# Changing an antibody Fv against an oyster cystatin-A-like protein

The target was a cystatin-A-like protein from oysters (Ostreidae).

Target sequence: MVEVLQRDIKRKLPNGYYAGKPLPQFDAISFRTQVDFGMNYFIKVKTAPEMYIHVKIHRDRSHVARVRGVQVDKTLTEPIQAF

Starting Fv, with VH and VL each numbered sequentially: VH: QVQLQESGPGLVKPSETLSLTCTVSGGSISNNEYSWGWIRQPPGKGLEWIGSINSSGRTHYNPSLKSRVTISVDTSKNQFSLKMNSMTAADTAVYYCARETPILVNPELGRFVFVFGYWGQGTLVTVSS VL: QSALTQPPSVSGAPGQRVAISCTGSSANIGDYNDVHWYQQLPRTAPKLLIYGDKNRPSGVPDRFSGSQSGTSASLVITGLQPEDEADYFCQSADLSQKADVFGTGTKVTVL

Here is the predicted structure of the unmutated complex.
Amino acid sequence: MVEVLQRDIKRKLPNGYYAGKPLPQFDAISFRTQVDFGMNYFIKVKTAPEMYIHVKIHRDRSHVARVRGVQVDKTLTEPIQAF
Amino acid sequence: QVQLQESGPGLVKPSETLSLTCTVSGGSISNNEYSWGWIRQPPGKGLEWIGSINSSGRTHYNPSLKSRVTISVDTSKNQFSLKMNSMTAADTAVYYCARETPILVNPELGRFVFVFGYWGQGTLVTVSS
Amino acid sequence: QSALTQPPSVSGAPGQRVAISCTGSSANIGDYNDVHWYQQLPRTAPKLLIYGDKNRPSGVPDRFSGSQSGTSASLVITGLQPEDEADYFCQSADLSQKADVFGTGTKVTVL
């Protein structure tokens, strides 16, 4: 899911994230879910060494997934919270 | 094992507001894994979904009822509630609370379906002068 | 569409097969919009019988089966037994209105 939506996730990153350069990695580390007429997924994604983001993806009742938001400047151990 | 119990008045006067509460035991309403719904059934008739609420307080309502329905959650009491304004005789029904449970049907795609797996016993609400 | 259409009643003798249709529209029944079935015995709350078109929860006998095609779904009961006399409801979601939708209900009578 994260790989398929990678372009949409990157579009929500702030300008100049990682100095505007290609990200060296894009790895899903962990996630949490929340029911919301369909499912919200909150995913910790590693974008570079010691660099993490949290991504909100909603999969609707027809199973279509959409990126809803991105939080930057997360840490490995920082808990994933609903946003 | 989760259990749900409806409580509230069995008789409501026309034009007044119905207020029902569902008490959840054997599980936490603040759990993000579920949402919580209200469904009603007029005597001798079918089921009508009223609305649902999740752990963050996000609601979805039946469009035909939306203008007069409010569903809320009280995590400190492990309860969720229904308010329905402007009651009429057509609103006479058994009111059920239920837990909406995701079920994984395709692990490879992370694909869930959403069902009402646990129901309260129901409470009859009669709208009469 | 505010409800999924079901026949009001079906009947069969013990041991026979009955089928219950559930008809909707592309907004609520289709390849990606799953159908669920509930059994309601007299004076009880509904109980989940079939989920995701065809899956049986633990404890539901294999004489109950479900299927979906196009904008319709079907519940089939084979080997009909007296305890199967109940009301049966289908349920799906209306994607355009973001609402759960139940069928009109079918009373199964065992002759």

Every structure and every effect on binding described here was predicted by computer, and none was measured.

Variant 1. The first changes were VH Arg111→Gln and VL Asp100→Tyr. In the starting design, VH Arg111 lay against target His63, and VL Asp100 formed a salt bridge with target Arg61. The variant ranked far lower, and the starting design remained the running best. No reliable bound arrangement emerged, so the new contacts were unknown. Replacing a charge partner of target Arg61 with a bulky neutral ring was a plausible cause, but the effects of the two changes could not be separated.

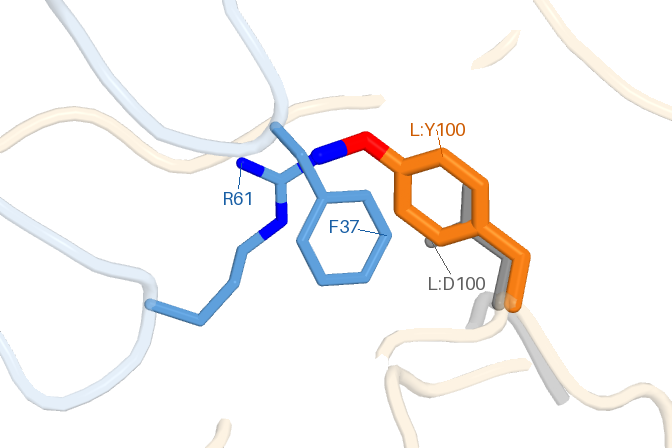
VL Asp100→Tyr is shown with target Phe37 and Arg61, with the old side chain in gray, the new one in orange and target residues in blue. Here and below, any dashes link polar atoms that lie close in one sampled model; the text counts only contacts that most of the models share.

Variant 2. VH His60→Tyr was paired with VH Phe114→Ser. The histidine had rested on target Phe37, while the phenylalanine had touched target Val35, Gly38, Met39 and Arg61. Computed binding went down sharply, and neither change was kept. The Fv could no longer be placed on the target with confidence. Serine is too small and polar to fill the space of an aromatic ring, so lost packing may have been responsible, although the tyrosine could also have contributed.

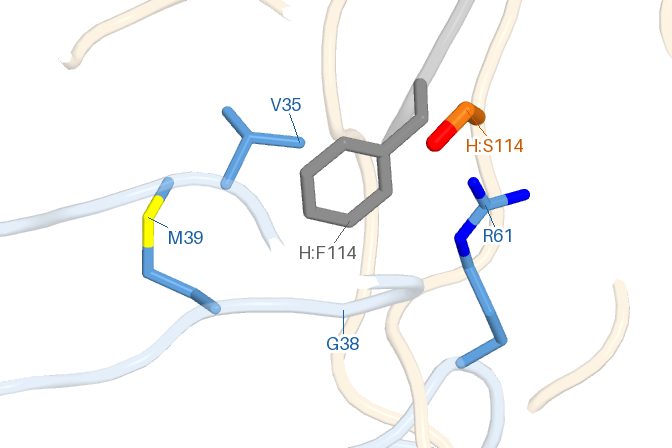
VH Phe114→Ser is shown with target Val35, Gly38, Met39 and Arg61, with the variant laid onto the earlier design's pose.

Variant 3. The single change VH Asn54→Gly removed a CDR-H2 side chain that had hydrogen-bonded to the backbone of target Val35. This variant ranked worse and was set aside. Glycine made no lasting contact with the target, and the nearby bond from VH Ser56 to target Gln34 disappeared too. The asparagine probably did two jobs, gripping the target backbone and holding its own loop in position for a neighbour to bind.

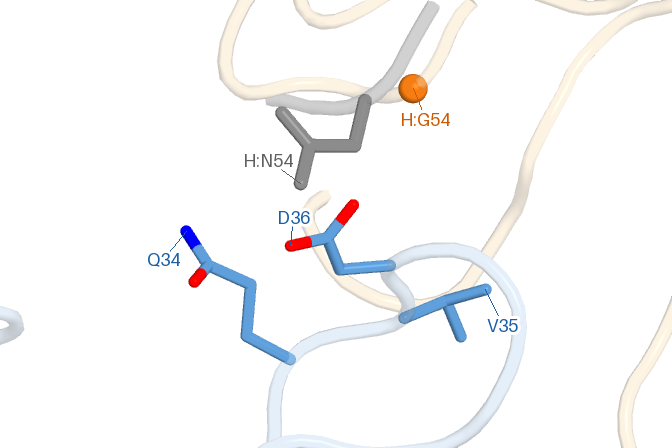
VH Asn54→Gly is shown beside target Gln34, Val35 and Asp36.

Variant 4. Two aromatic residues in CDR-H3 were changed, VH Phe112→Ile and VH Phe114→Trp. The first had touched target Met39, and the second target Val35, Gly38, Met39 and Arg61. Predicted affinity was about the same, so the running best stood. The isoleucine made a backbone hydrogen bond to target His63. The tryptophan kept only the contacts with target Gly38 and Arg61, and VH Pro102 lost its contact with target Val35. These positions apparently tolerated other large hydrophobic residues, with the new bond perhaps offsetting the lost packing.

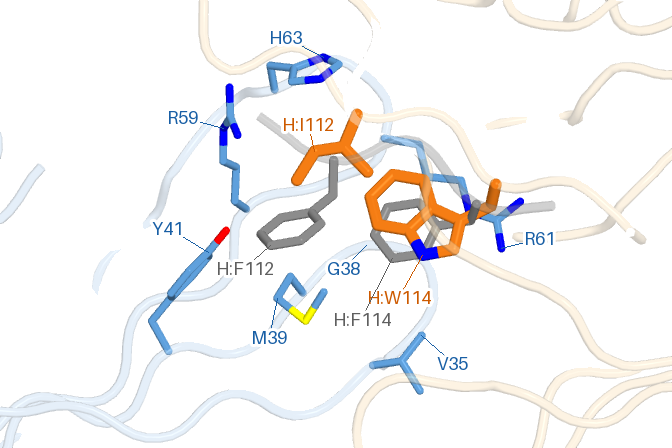
VH Phe112→Ile and VH Phe114→Trp are shown among target residues including Val35, Gly38, Met39, Arg61 and His63.

Variant 5. Two arginines were introduced, VL Tyr32→Arg and VL Ala99→Arg. The tyrosine had leaned on target Ser62, and the alanine had only grazed target Phe37. The variant ranked higher and became the running best, carrying both changes forward. VL Arg32 merely brushed target Arg61, Ser62 and His63, and VL Arg99 stayed at the fringe of target Phe37. Elsewhere, VH Arg111 settled against target Arg59, VH Phe112 reached target Tyr41, and VL Asp31 gained a backbone hydrogen bond to target Ser62, while VL Leu95 left target Arg61 and Ser62. The benefit may therefore have come indirectly, through a shift in how the loops sat.

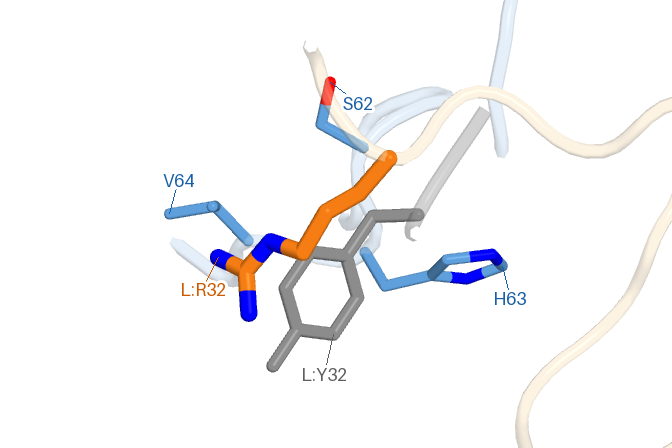
VL Tyr32→Arg is shown near target Ser62, His63 and Val64.

Variant 6. VH Ser56→Gln came together with VH Glu100→Ala. The serine had hydrogen-bonded to target Gln34, and the glutamate had formed a salt bridge with target Arg61. The pair was expected to hurt binding badly and was dropped. The modelled complex was too uncertain for contacts to be read. As in variant 1, an acidic partner of target Arg61 had been removed, which suggested that this charge pairing mattered. In both cases, however, a second change could have shared the blame.

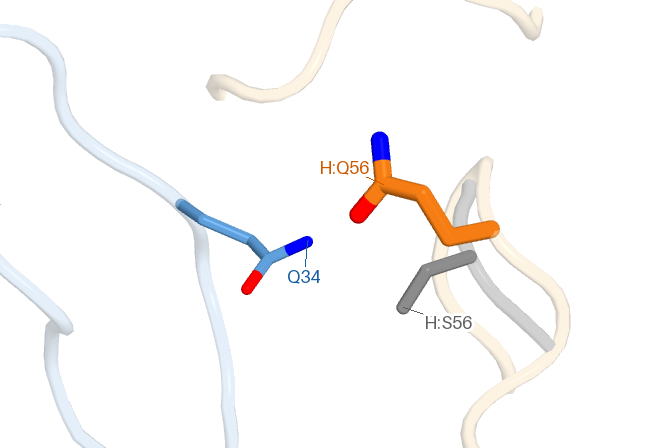
VH Ser56→Gln is shown with target Gln34, with the variant superimposed on the earlier design's pose.

Variant 7. The next changes were VH Asn54→Phe and VL Asp31→Glu. The asparagine had bonded to the backbone of target Val35, and the aspartate had made a backbone hydrogen bond to target Ser62. Predicted affinity was much lower, and the running best was retained. VL Glu31 preserved the backbone bond, and VH Phe54 lay across target Val35, Asp36 and Phe37. Around the ring, VH Ser35 lost target Val35, and VH Ser56 and VH His60 lost hydrogen bonds to target Gln34 and Asp36, respectively. Read with variant 3, this suggested that added bulk could not replace the asparagine's well-placed polar group.

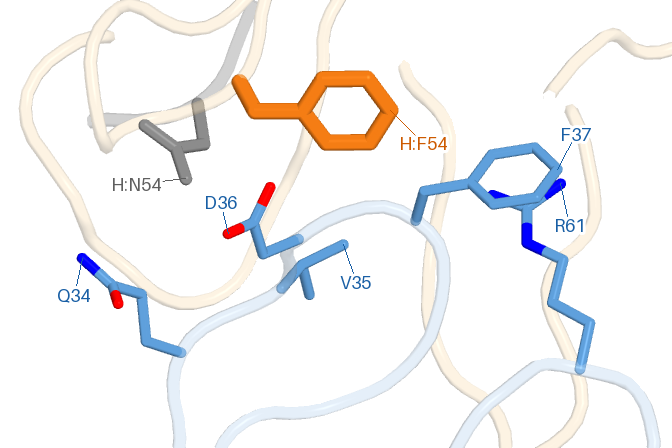
VH Asn54→Phe is shown with target Gln34, Val35, Asp36, Phe37 and Arg61.

Variant 8. VL Asn33→Asp put a negative charge on a CDR-L1 residue that had only skimmed target Arg61 and Ser62. Computed binding went up, and this became the running best. The aspartate itself had no persistent target contact. Its neighbour VL Arg32 gained a backbone hydrogen bond to target His63, and VL Leu95 returned to target Arg61 and Ser62. VH Gly110 lost a backbone bond to target Tyr41, while VH Arg111 moved away from the like-charged target Arg59. Direct contacts of the new residue did not explain the gain, which might have reflected loop shape or a better charge match with this basic patch.

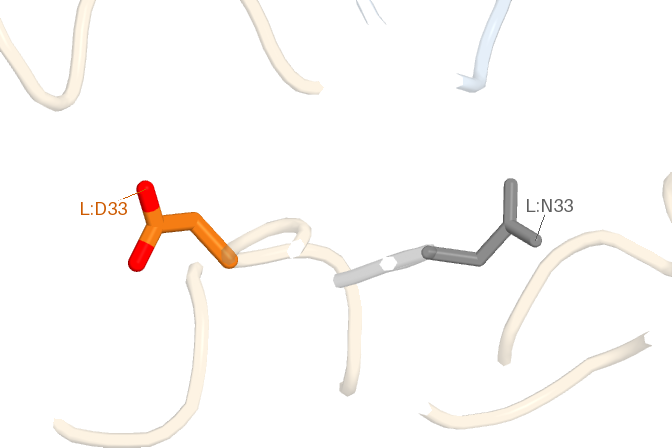
VL Asn33→Asp is shown with the old binder laid onto the new pose and no target residue close enough to draw.

Variant 9. VH Ser35→Gln and VH His60→Asn were made together. The serine had touched target Val35, while the histidine had hydrogen-bonded to target Asp36 and rested on target Phe37. The variant ranked lower and was not carried forward. The glutamine contacted target Val35 and Asp36 and bonded to the backbone of target Phe37. VH Asn60 still touched target Phe37 but lacked the bond to target Asp36, which VH Asn54 now made. The added contacts evidently did not compensate, perhaps because glutamine crowded the site or because asparagine offered less surface than the histidine ring.

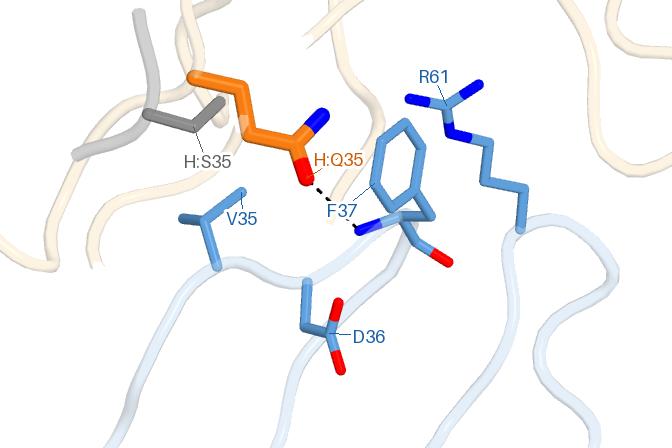
VH Ser35→Gln is shown beside target Val35, Asp36, Phe37 and Arg61.

Variant 10. VH His60→Tyr returned, this time with VH Arg111→Asp. The histidine had engaged target Asp36 and Phe37, and the arginine had lain against target His63. The combination was expected to hurt, leaving the running best unchanged. Tyrosine kept both of the histidine's partners, and aspartate added a salt bridge to target Arg59 while still touching target His63. Several hydrogen bonds appeared elsewhere, but VH Arg58 lost its packing against target Asp36, and VL Arg32 lost its hold on target Ser62 and His63. Those losses may have outweighed the gains, though neither change could be singled out.

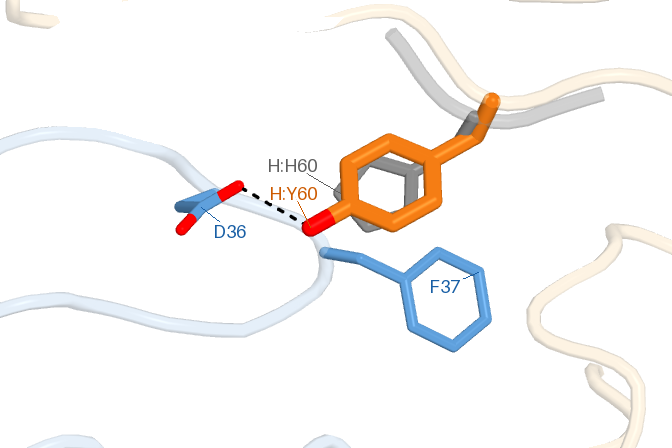
VH His60→Tyr is shown with target Asp36 and Phe37.

Variant 11. VH Arg111→Asp was then made alone, reversing the charge of the residue beside target His63. It ranked worse than the running best and was not kept. The aspartate again touched target His63 and paired with target Arg59, and VH Gly110 regained its backbone bond to target Tyr41. However, VL Arg32 lost its backbone bond to target His63, and VL Leu95 slid from target Arg61 and Ser62 to target Asp60. In this setting, an attractive salt bridge seemed insufficient to pay for the rearrangement around it.

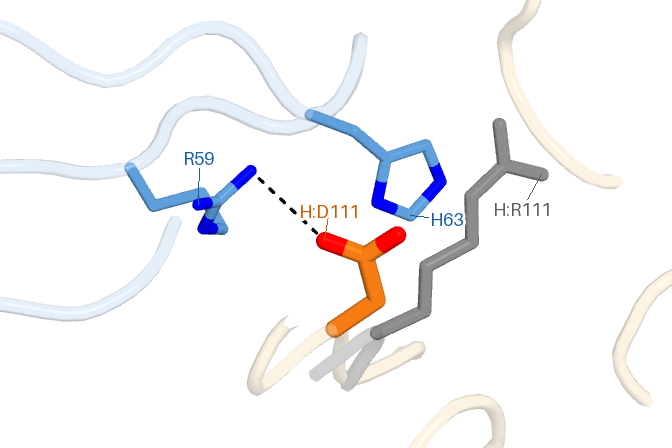
VH Arg111→Asp is shown with target Arg59 and His63.

Variant 12. VL Arg32→Tyr restored the starting residue at a position where arginine had come to touch target Ser62 and make a backbone hydrogen bond to target His63. Computed binding went down steeply, so the arginine stayed. Tyrosine still touched target Ser62 but lacked the backbone bond. VL Ala93 also lost contact with target Arg61, and VL Lys98 came close to the like-charged target Arg68. This isolated reversal showed that VL Arg32 mattered to the prediction in this background, probably by influencing how VL sat on the target.

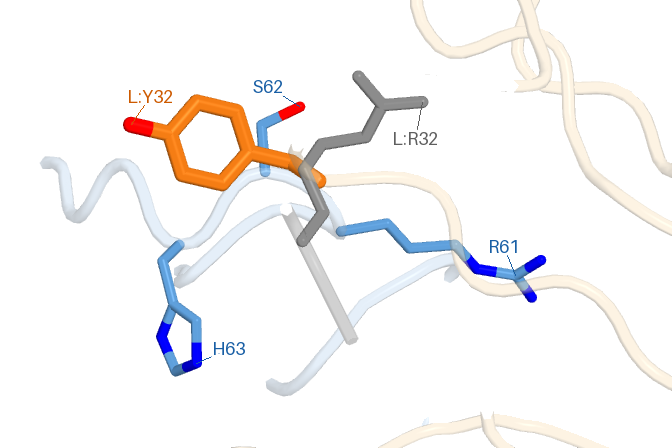
VL Arg32→Tyr is shown near target Arg61, Ser62 and His63.

Variant 13. VH Thr101→Glu was combined with VH Arg111→Asp. The threonine had made no consistent target contact, and the arginine had touched target His63. Predicted affinity was lower, and the variant was discarded. The glutamate found no steady partner on the target either. The aspartate bridged to target Arg59 as before, and the hydrogen bonds gained elsewhere in variant 10 reappeared, but VL Arg32 again let go of target Ser62 and His63. The extra acid apparently did not offset the cost seen in variant 11.

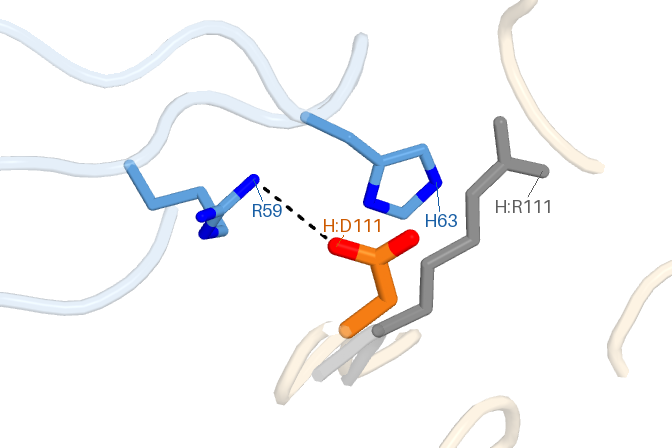
VH Arg111→Asp is shown in this variant beside target Arg59 and His63.

Variant 14. VH Gly110→Ile was combined with VH Arg111→Asp. The glycine had only brushed target Tyr41 and Arg59, and the arginine had touched target His63. The variant ranked better and became the running best with both changes. Isoleucine lay against target Phe31 and Tyr41 and made backbone hydrogen bonds to target Tyr41 and Arg59. Aspartate contacted target Arg59 and His63, with a salt bridge to the first and a hydrogen bond to the second. VL Asp31 and VL Asp33 gained bonds to target Ser62, and VL Asp34 to target His63, although VL Arg32 and VL Leu95 lost the same contacts as in variant 11. Since the aspartate alone had ranked worse, the isoleucine made the difference, probably by anchoring the loop on two aromatic rings. It was not tried without the aspartate, so whether it needed that partner remained open.

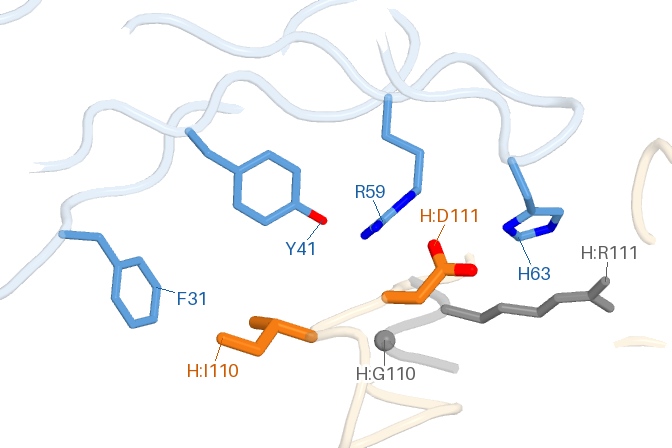
VH Gly110→Ile and VH Arg111→Asp are shown with target Phe31, Tyr41, Arg59 and His63.

Variant 15. VH Tyr34→Arg replaced a CDR-H1 residue that had made only glancing contact with target Val35. Computed binding was essentially unchanged, and the tyrosine was retained. Arginine touched target Val35 just as lightly. VH Glu33 gained a hydrogen bond to target Thr33, while VH Ser35 lost target Val35 and VH Ser56 lost its bond to target Gln34. These shifts may have roughly cancelled.

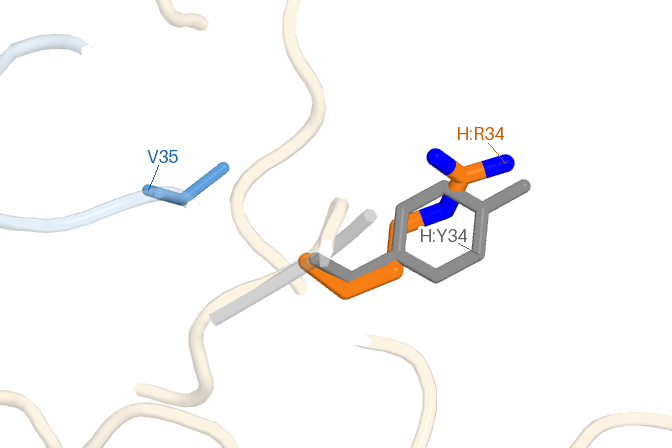
VH Tyr34→Arg is shown near target Val35.

The best design overall was variant 14, which ranked far higher than the starting Fv and had a confidently predicted interface. It carried VH Gly110→Ile and Arg111→Asp, together with VL Tyr32→Arg, Asn33→Asp and Ala99→Arg.

Final Fv: VH: QVQLQESGPGLVKPSETLSLTCTVSGGSISNNEYSWGWIRQPPGKGLEWIGSINSSGRTHYNPSLKSRVTISVDTSKNQFSLKMNSMTAADTAVYYCARETPILVNPELIDFVFVFGYWGQGTLVTVSS VL: QSALTQPPSVSGAPGQRVAISCTGSSANIGDRDDVHWYQQLPRTAPKLLIYGDKNRPSGVPDRFSGSQSGTSASLVITGLQPEDEADYFCQSADLSQKRDVFGTGTKVTVL

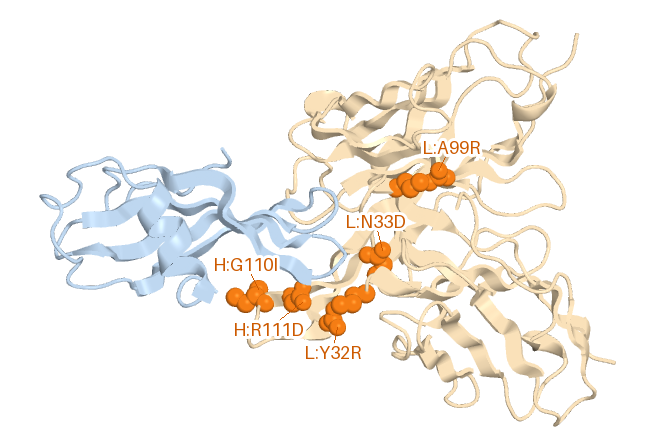
The whole final complex is shown with the target in pale blue, the binder in pale orange and the side chains that differ from the start as orange spheres.

Along target Gln34 to Phe37, the predictions favored keeping the original polar side chains. VH Asn32 and Asn54 bonded to the backbone of target Val35, VH Ser56 to target Gln34, and VH Arg58 and His60 to target Asp36. Next to them, hydrophobic VH Pro102, Phe112 and Phe114 covered target Val35, Met39 and Tyr41. A branched hydrophobic residue at VH 110 extended that cover to target Phe31.

Around target Arg59 to His63, the predictions favored acidic partners: VH Glu100 and VL Asp100 for target Arg61, and the VL aspartates at 31, 33 and 34 near target Ser62 and His63. Charge matching alone was an incomplete guide. Arginine was strongly preferred to tyrosine at VL 32, and aspartate at VH 111 was part of an improvement only alongside VH Ile110. The contribution of VL Arg99 was never isolated.

The predictions argued against replacing VH Asn54 with either glycine or a large ring. On the weaker evidence of paired changes, they also argued against removing either acid facing target Arg61 or putting a small polar residue at VH 114. Overall, they favored a binder that preserved these anchors and added hydrophobic contact with target Phe31 and Tyr41.